Antibody mutations at the surface of a Bacteroidota acyl-CoA thioesterase

Target, an acyl-CoA thioesterase from Bacteroidota: MDIDLSTFKFSFPIQMRWSDMDPLGHANNGIYVTYFEIARGKYMIEACPNWNWEKDMFLIASVTVDFHRELLLTAEDAKVHIRTSDIGNKSFVLDYVITSVKNGETIIHASGNTTQIMFDMKSRKTIKIPNWVRASLIDFDNVVTDVS

Starting antibody Fv, heavy and light variable domains: VH: EVQLQESGPSLVKPSQTLSLTCSVTGDSLTTGRSSWIRKFPGNKLEYMGYILSFGNTYYHPSLKSRISITRDTSKNQYYLQLNSVTTEDTATYYCARYQDDYWGQGTSVTVSS VL: DIVLTQSPATLSVTPGDSVSLSCRASQSILMLLHWYQQKSHESPRLLIKYTDELMSGIPSRFSGSGSGTDFTLSINSVETEDFGMYFCQQSIRDPRTFGGGTKLEIK

The predicted pose of the binder on its target:
Amino acid sequence: MDIDLSTFKFSFPIQMRWSDMDPLGHANNGIYVTYFEIARGKYMIEACPNWNWEKDMFLIASVTVDFHRELLLTAEDAKVHIRTSDIGNKSFVLDYVITSVKNGETIIHASGNTTQIMFDMKSRKTIKIPNWVRASLIDFDNVVTDVS
Amino acid sequence: EVQLQESGPSLVKPSQTLSLTCSVTGDSLTTGRSSWIRKFPGNKLEYMGYILSFGNTYYHPSLKSRISITRDTSKNQYYLQLNSVTTEDTATYYCARYQDDYWGQGTSVTVSS
Amino acid sequence: DIVLTQSPATLSVTPGDSVSLSCRASQSILMLLHWYQQKSHESPRLLIKYTDELMSGIPSRFSGSGSGTDFTLSINSVETEDFGMYFCQQSIRDPRTFGGGTKLEIK
């Protein structure tokens, strides 16, 4: 995956804990999914200003994580970057990049994606992405679909 | 109720730095997008840029070398700094929040020697 | 940059008339077109978001339609408080851009 961080408008700091680390002092592979989840919660509020977690929901259909470099507890300025990369009828894809800074240089530790499926809590069914959600995501990340 | 008010100088000399403040009441800068937009003589509007709730910024490419948008969440204010102004920067400057739902009154800035 | 062309530049009408204001984009902007009103000595006010979503507190005589490159703001039975400038704005791409405006004035 070629990663261009300039296409990621949103980032959120990671608050690492020693309990996140494996015996070798590296972040456990599974903890990256938790870092994605925490940042995704904030991302939805930022990208969709009328988003309300009491009313609006989605299910996670898939998660992928690619590990590039070990993340240490001592890493400085660790962040999760998120963007919307694709929007379907009921689902949308978020891309994630985890970075830190060392000697003024950005280090990429992990990347991945999740697929979200819009869900209505009252009917307990998957639903089409509401127009205002679709428009907000396109507005925020400039998700352009060329039509030819 | 969300209210925005621009403040700053009404006259700036060429080559100087224009500095404006947007004071926000009824809302917190820790949520939502904070933007600067200007209206030139002749009714042309330009979206100058914005700062997101976690500090990420976007700037219009034509302004990127000389614009800065910053904030102070403890004062609930955000700022525009435009360096090296020319007479072509003469405009009414507006601050706006969220998806541009809330606008300030606007402040007129003239750049002349 | 995406150019938005508004027409006509000026529209003179009598209160009670129904009018349509046009906004044309230089390339497809899907539904990400917004309409603002600016009266003399006031700041812009958002009327319609995302082509046809009327903002809270805006009278129902305002409506929006269109898609892709061609968009219309309609005002059924213009009232005296409706006179002023109208701007369209796109948000599909940065830099976000505005149209040149249509002045709605009393005949």

The site spans target K9 and the strand after it, E46 and P49, and a helix carrying A135, I138, D139 and F140. Antibody residues are marked heavy or light, and numbering is sequential along each chain. All structures and effects here come from computational prediction, not measurement. Each step mutates the best design so far, initially the starting Fv, and is compared with it.

Q: What's the likely effect of heavy Q99→Y / light L32→V?

A: A large loss in binding is predicted. Heavy Q99 originally rests against target P49, and light L32 against target I138 and D139. The variant cannot be placed reliably, so either the bulkier tyrosine or the shorter valine could be responsible.

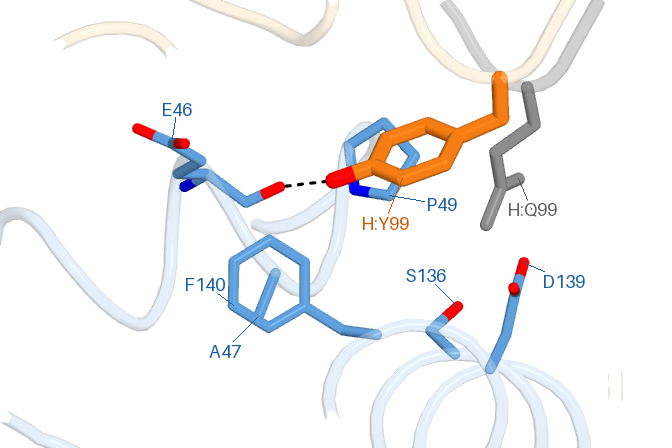
Heavy Q99→Y near target P49 and D139, with the old side chain gray, the new one orange and target residues blue. These views use one predicted model apiece and draw its polar contacts as dashes; the text goes by what most predictions agree on, which may be fewer bonds.

Q: Could light I92→Y / light R96→H weaken the interaction with the target?

A: Unlikely; predicted binding stays similar, and the pair is not kept. Light Y92 trades a backbone hydrogen bond to target N142 for packing on I138. Light H96 only grazes target D139, losing arginine's salt bridge and hydrogen bond, but relief of repulsion from target K9 may compensate.

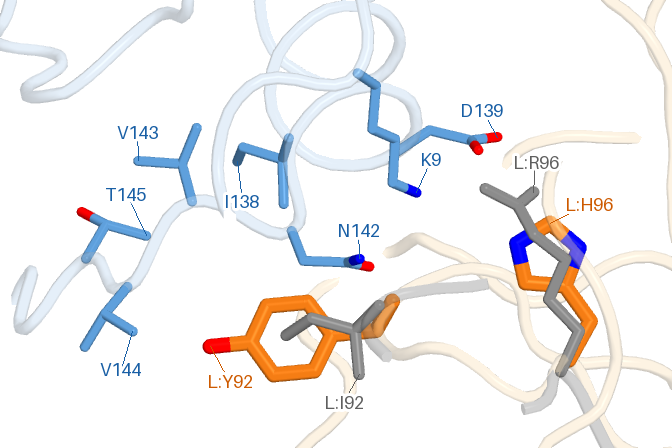
Light I92→Y / light R96→H near target K9, I138, D139 and N142.

Q: What does heavy R33→D / light S91→Y do to affinity for the target?

A: It sharply lowers predicted affinity. Heavy R33 forms a salt bridge with target D139, and light S91 hydrogen-bonds to it. No dependable structure emerges for the variant; aspartate plausibly repels that acid, while tyrosine may crowd it.

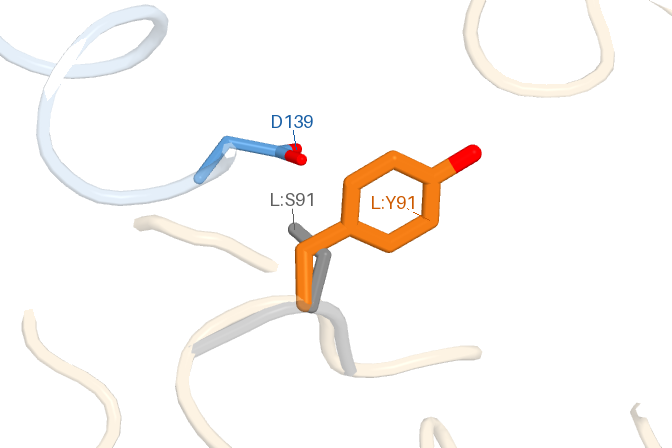
Light S91→Y beside target D139, overlaid on the earlier design's pose.

Q: Is light L32→Q / light D94→L affinity-enhancing, affinity-reducing or neutral?

A: Strongly affinity-reducing, by prediction. The mutations put a polar group where light L32 meets target I138 and D139, and remove the charge pairing light D94 with target K9. Either could matter, as the new contacts are uncertain.

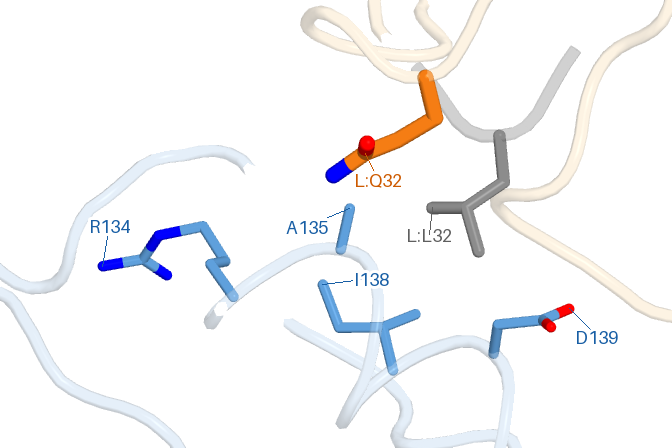
Light L32→Q near target A135, I138 and D139.

Q: Does heavy L52→A / light L32→Q improve binding, or is it a liability?

A: It is a serious predicted liability. Heavy L52 lies against target K9 and F140, and light L32 against target I138 and D139. Losing both leucines probably strips away nonpolar packing, though the variant has no trustworthy pose to confirm this.

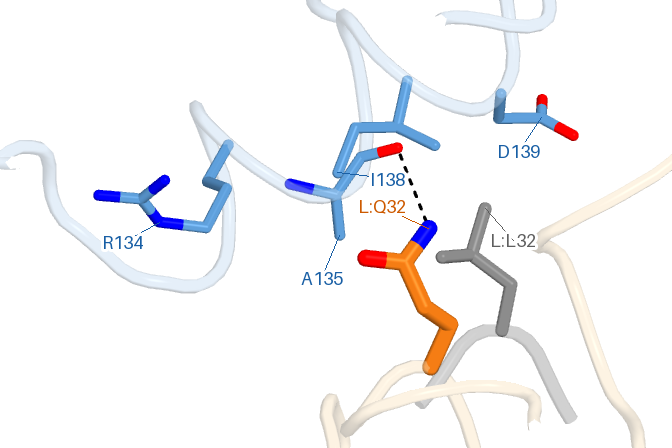
Light L32→Q beside target R134, A135, I138 and D139.

Q: What's the likely effect of heavy Y50→F / light Y50→H?

A: It is predicted to give much weaker binding. Phenylalanine lacks the hydroxyl through which heavy Y50 hydrogen-bonds to target K9, and histidine offers a smaller ring where light Y50 meets target A135. The variant's placement is unclear, and the two effects cannot be separated.

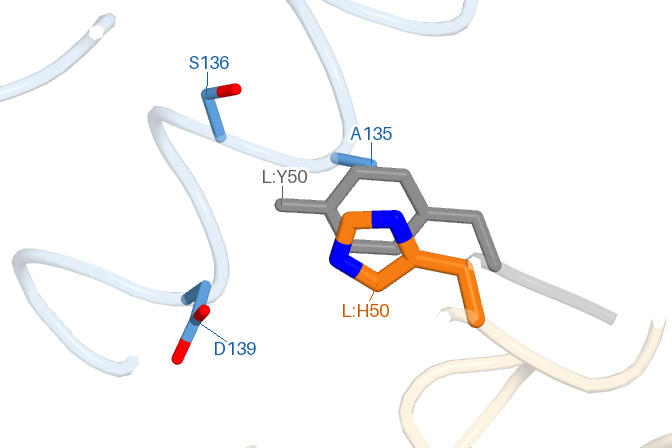
Light Y50→H near target A135, S136 and D139.

Q: Could light R93→T / light R96→K weaken the interaction?

A: Yes, it is expected to weaken it greatly. Light R93 only brushes target N142 and V144, whereas light R96 holds both the side chain and backbone of target D139. No reliable complex is predicted. Since histidine at light 96 is tolerated alongside light Y92, these contacts do not readily explain the loss.

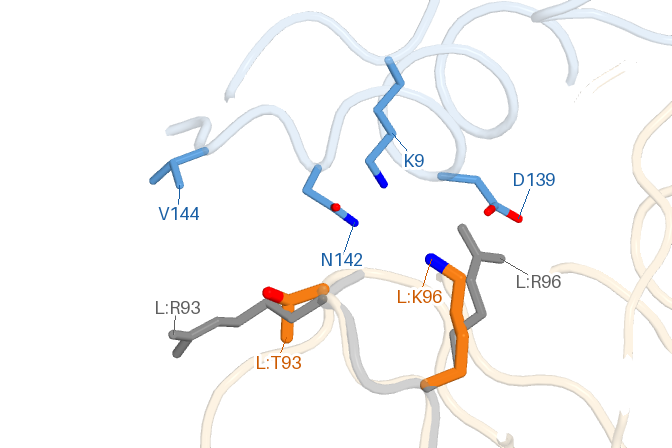
Light R93→T / light R96→K near target K9, D139, N142 and V144.

Q: What does heavy N56→F / light E53→Q do to affinity?

A: It greatly raises predicted affinity, and both mutations carry forward. Heavy F56 gives up hydrogen bonds to target S11 and the K9 backbone but still lies against K9, whose long carbon chain may suit a ring. Light 53 goes from no stable contact to grazing target W132. Elsewhere, the heavy G32 backbone gains a hydrogen bond to target E46, and light M31 leaves target R134. Neither mutation is tested alone.

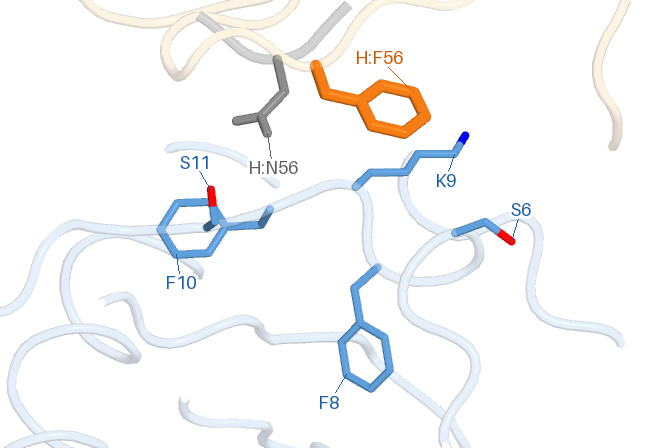
Heavy N56→F near target K9, F10 and S11.

Q: Is light L32→W / light R96→Y affinity-enhancing, affinity-reducing or neutral?

A: It is predicted to be strongly affinity-reducing. Tryptophan may be too large for leucine's place against target I138 and D139, and tyrosine cannot form arginine's salt bridge to D139. The variant's own contacts remain unresolved.

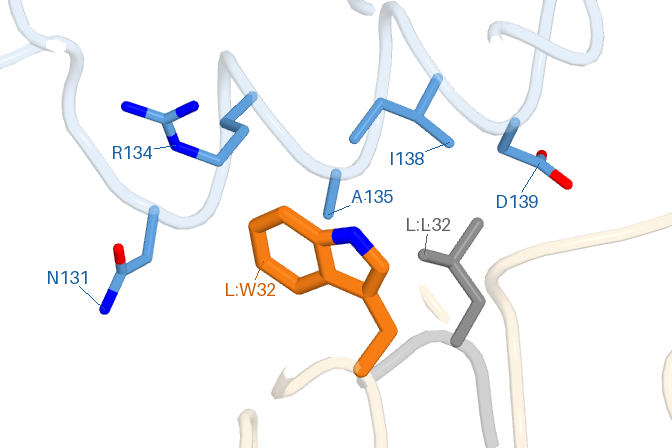
Light L32→W near target A135, I138 and D139.

Q: Does heavy L52→F / light R96→E improve binding, or is it a liability?

A: It is a major liability in the prediction, with no convincing pose. Glutamate replaces a salt-bridge partner of target D139 with a like charge, and phenylalanine may overfill leucine's space against target K9 and F140.

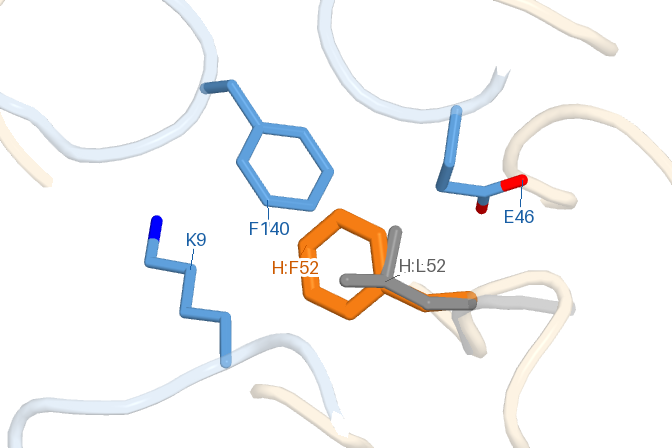
Heavy L52→F near target K9, E46 and F140, overlaid on the earlier design's pose.

Q: What's the likely effect of light Y50→A / light S91→G?

A: A loss in binding is expected. In the best design so far, both residues hydrogen-bond to target D139, and light Y50 also covers target A135 and D139. Their small replacements hardly reach the helix. New packing by heavy Y98, heavy Q99 and light M31 apparently falls short of compensating.

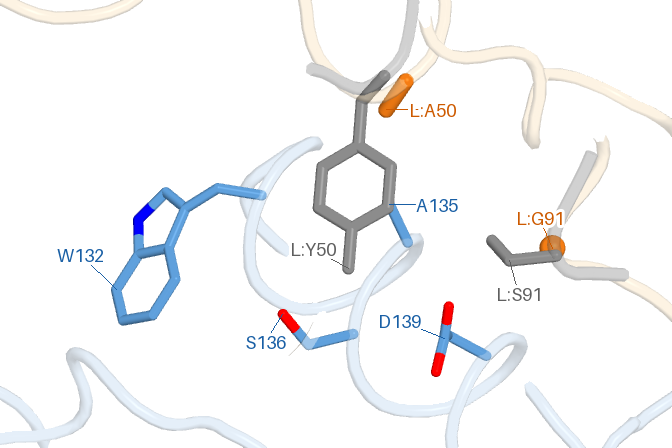
Light Y50→A / light S91→G near target A135, S136 and D139.

Q: Could heavy F56→N / heavy Y58→F weaken the interaction?

A: Yes, it is predicted to weaken it. Heavy N56 keeps contact with target K9 and regains the hydrogen bond to its backbone, while heavy 58, previously without a stable contact, now touches K9 too. However, heavy G32 loses its bond to target E46. This suggests that heavy F56 is useful, although the second mutation prevents a clean attribution.

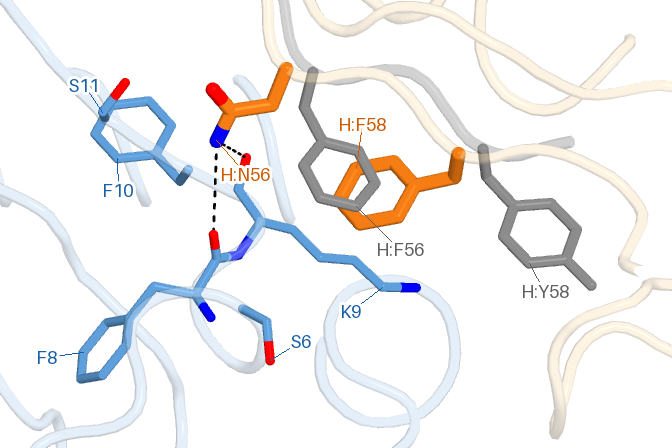
Heavy F56→N / heavy Y58→F near target K9, F10 and S11.

Q: What does heavy Y50→L / light M31→Q do to affinity?

A: It lowers predicted affinity steeply, leaving the pose uncertain. Leucine cannot make heavy Y50's hydrogen bond to target K9, and glutamine adds polarity where light M31 now meets target A135. Both replacements tried at heavy 50 lack the hydroxyl, which hints that it matters.

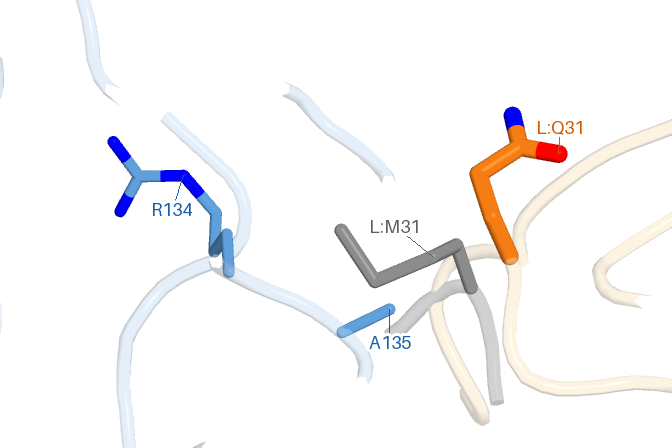
Light M31→Q near target R134 and A135.

Q: Is heavy G32→D / heavy F54→M affinity-enhancing, affinity-reducing or neutral?

A: Strongly affinity-reducing, as modelled. The heavy G32 backbone bonds to target E46, which an aspartate could repel. Heavy F54 sits against target F10 and F12, aromatic packing that methionine may not reproduce. No credible arrangement is found to distinguish these explanations.

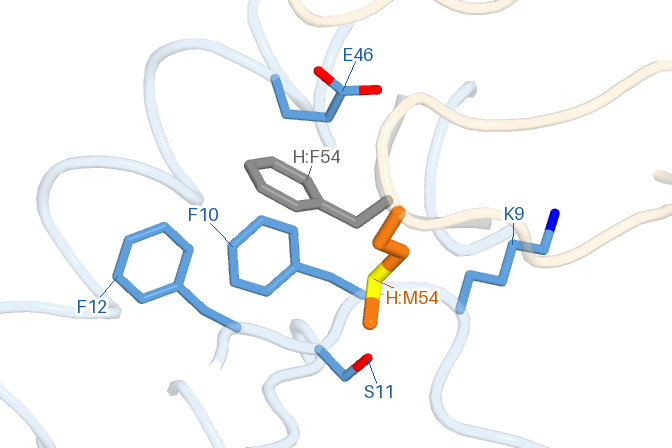
Heavy F54→M near target F10, F12 and E46, overlaid on the earlier design's pose.

Q: Does heavy G32→Q / light D94→Y improve binding, or is it a liability?

A: It is expected to be a severe liability. Tyrosine removes light D94's salt bridge with target K9, and a side chain at heavy 32 may disturb the backbone's approach to target E46. Where the variant would sit is unclear.

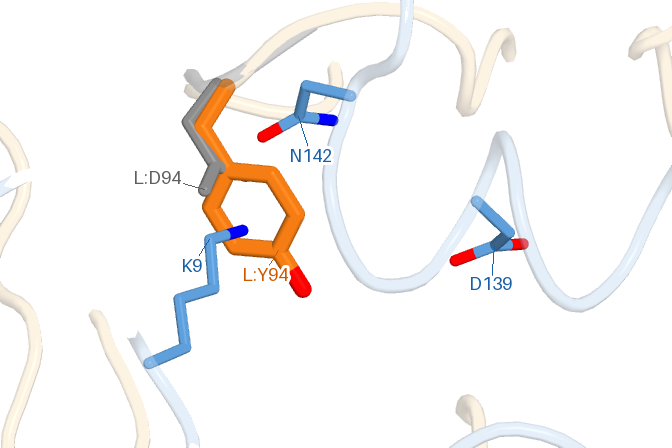
Light D94→Y near target K9, D139 and N142, overlaid on the earlier design's pose.

Q: What's the likely effect of heavy Q99→R / light I92→L?

A: A loss in binding is predicted. Heavy R99 retains contact with target P49 and adds a salt bridge to D139, packing on D139 and F140, and hydrogen bonds to the A47 and S136 backbones. Light L92 keeps the bond to target N142 but leaves I138, which light L30 picks up. The richer contacts do not explain the loss, though burying another charge may be costly.

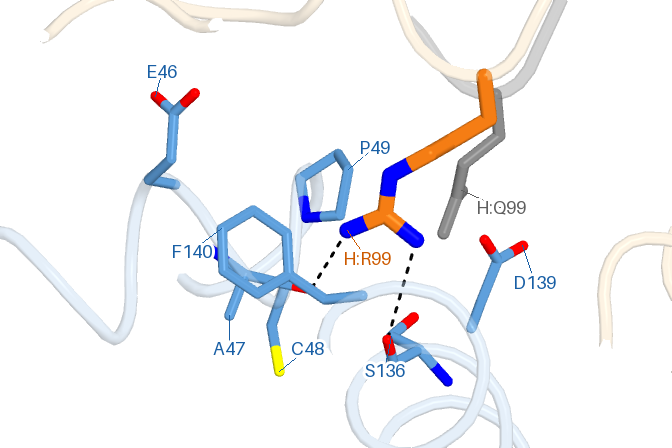
Heavy Q99→R near target A47, P49, S136, D139 and F140.

Q: Could light Q53→E / light S91→V weaken the interaction?

A: Unlikely; it is predicted to strengthen it, and both mutations are kept. Light 53 returns to glutamate and still only grazes target W132. Light V91 exchanges serine's hydrogen bond for packing against target D139. Heavy Y98 also gains contact with target P49, and heavy Q99 a hydrogen bond to target S136. Valine may fill a space too large for glycine and too small for tyrosine, but its effect is not isolated.

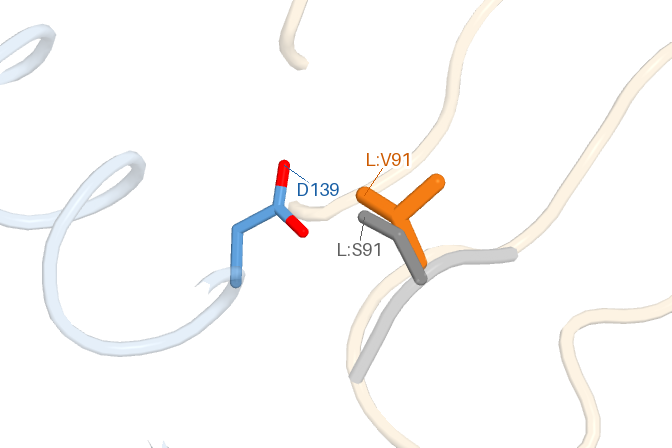
Light S91→V beside target D139.

This last variant is the best overall. It differs from the start by heavy N56→F / light S91→V and is predicted to bind far better, with a confidently modelled interface.

Final design: VH: EVQLQESGPSLVKPSQTLSLTCSVTGDSLTTGRSSWIRKFPGNKLEYMGYILSFGFTYYHPSLKSRISITRDTSKNQYYLQLNSVTTEDTATYYCARYQDDYWGQGTSVTVSS VL: DIVLTQSPATLSVTPGDSVSLSCRASQSILMLLHWYQQKSHESPRLLIKYTDELMSGIPSRFSGSGSGTDFTLSINSVETEDFGMYFCQQVIRDPRTFGGGTKLEIK

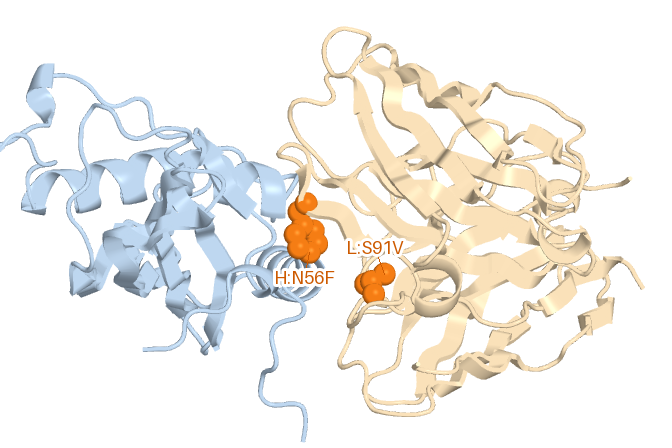
The whole final complex, with the target pale blue, the antibody pale orange, and heavy F56 and light V91 as orange spheres.

The predictions favor a binder built around target D139 and K9. Target D139 takes positive partners at heavy R33 and light R96, a hydrogen bond from light Y50, and medium-sized nonpolar neighbors at light L32 and V91, although light R96 is replaceable in one pairing. Target K9 takes an acid at light D94, a hydroxyl at heavy Y50, and nonpolar packing from heavy L52 and F56. Around these, aromatic heavy F54 covers the target strand, heavy G32 and S53 hydrogen-bond to target E46, heavy Y98 and Q99 meet target P49, and light I92 rests on target I138.

Because the mutations come in pairs, preferences at single positions remain inferences. The predictions argue against placing acids beside target D139 or E46, removing the polar partners of target K9, resizing the packing leucines, or enlarging heavy Q99. They also suggest that a well-fitting nonpolar side chain can serve this site better than an extra hydrogen bond.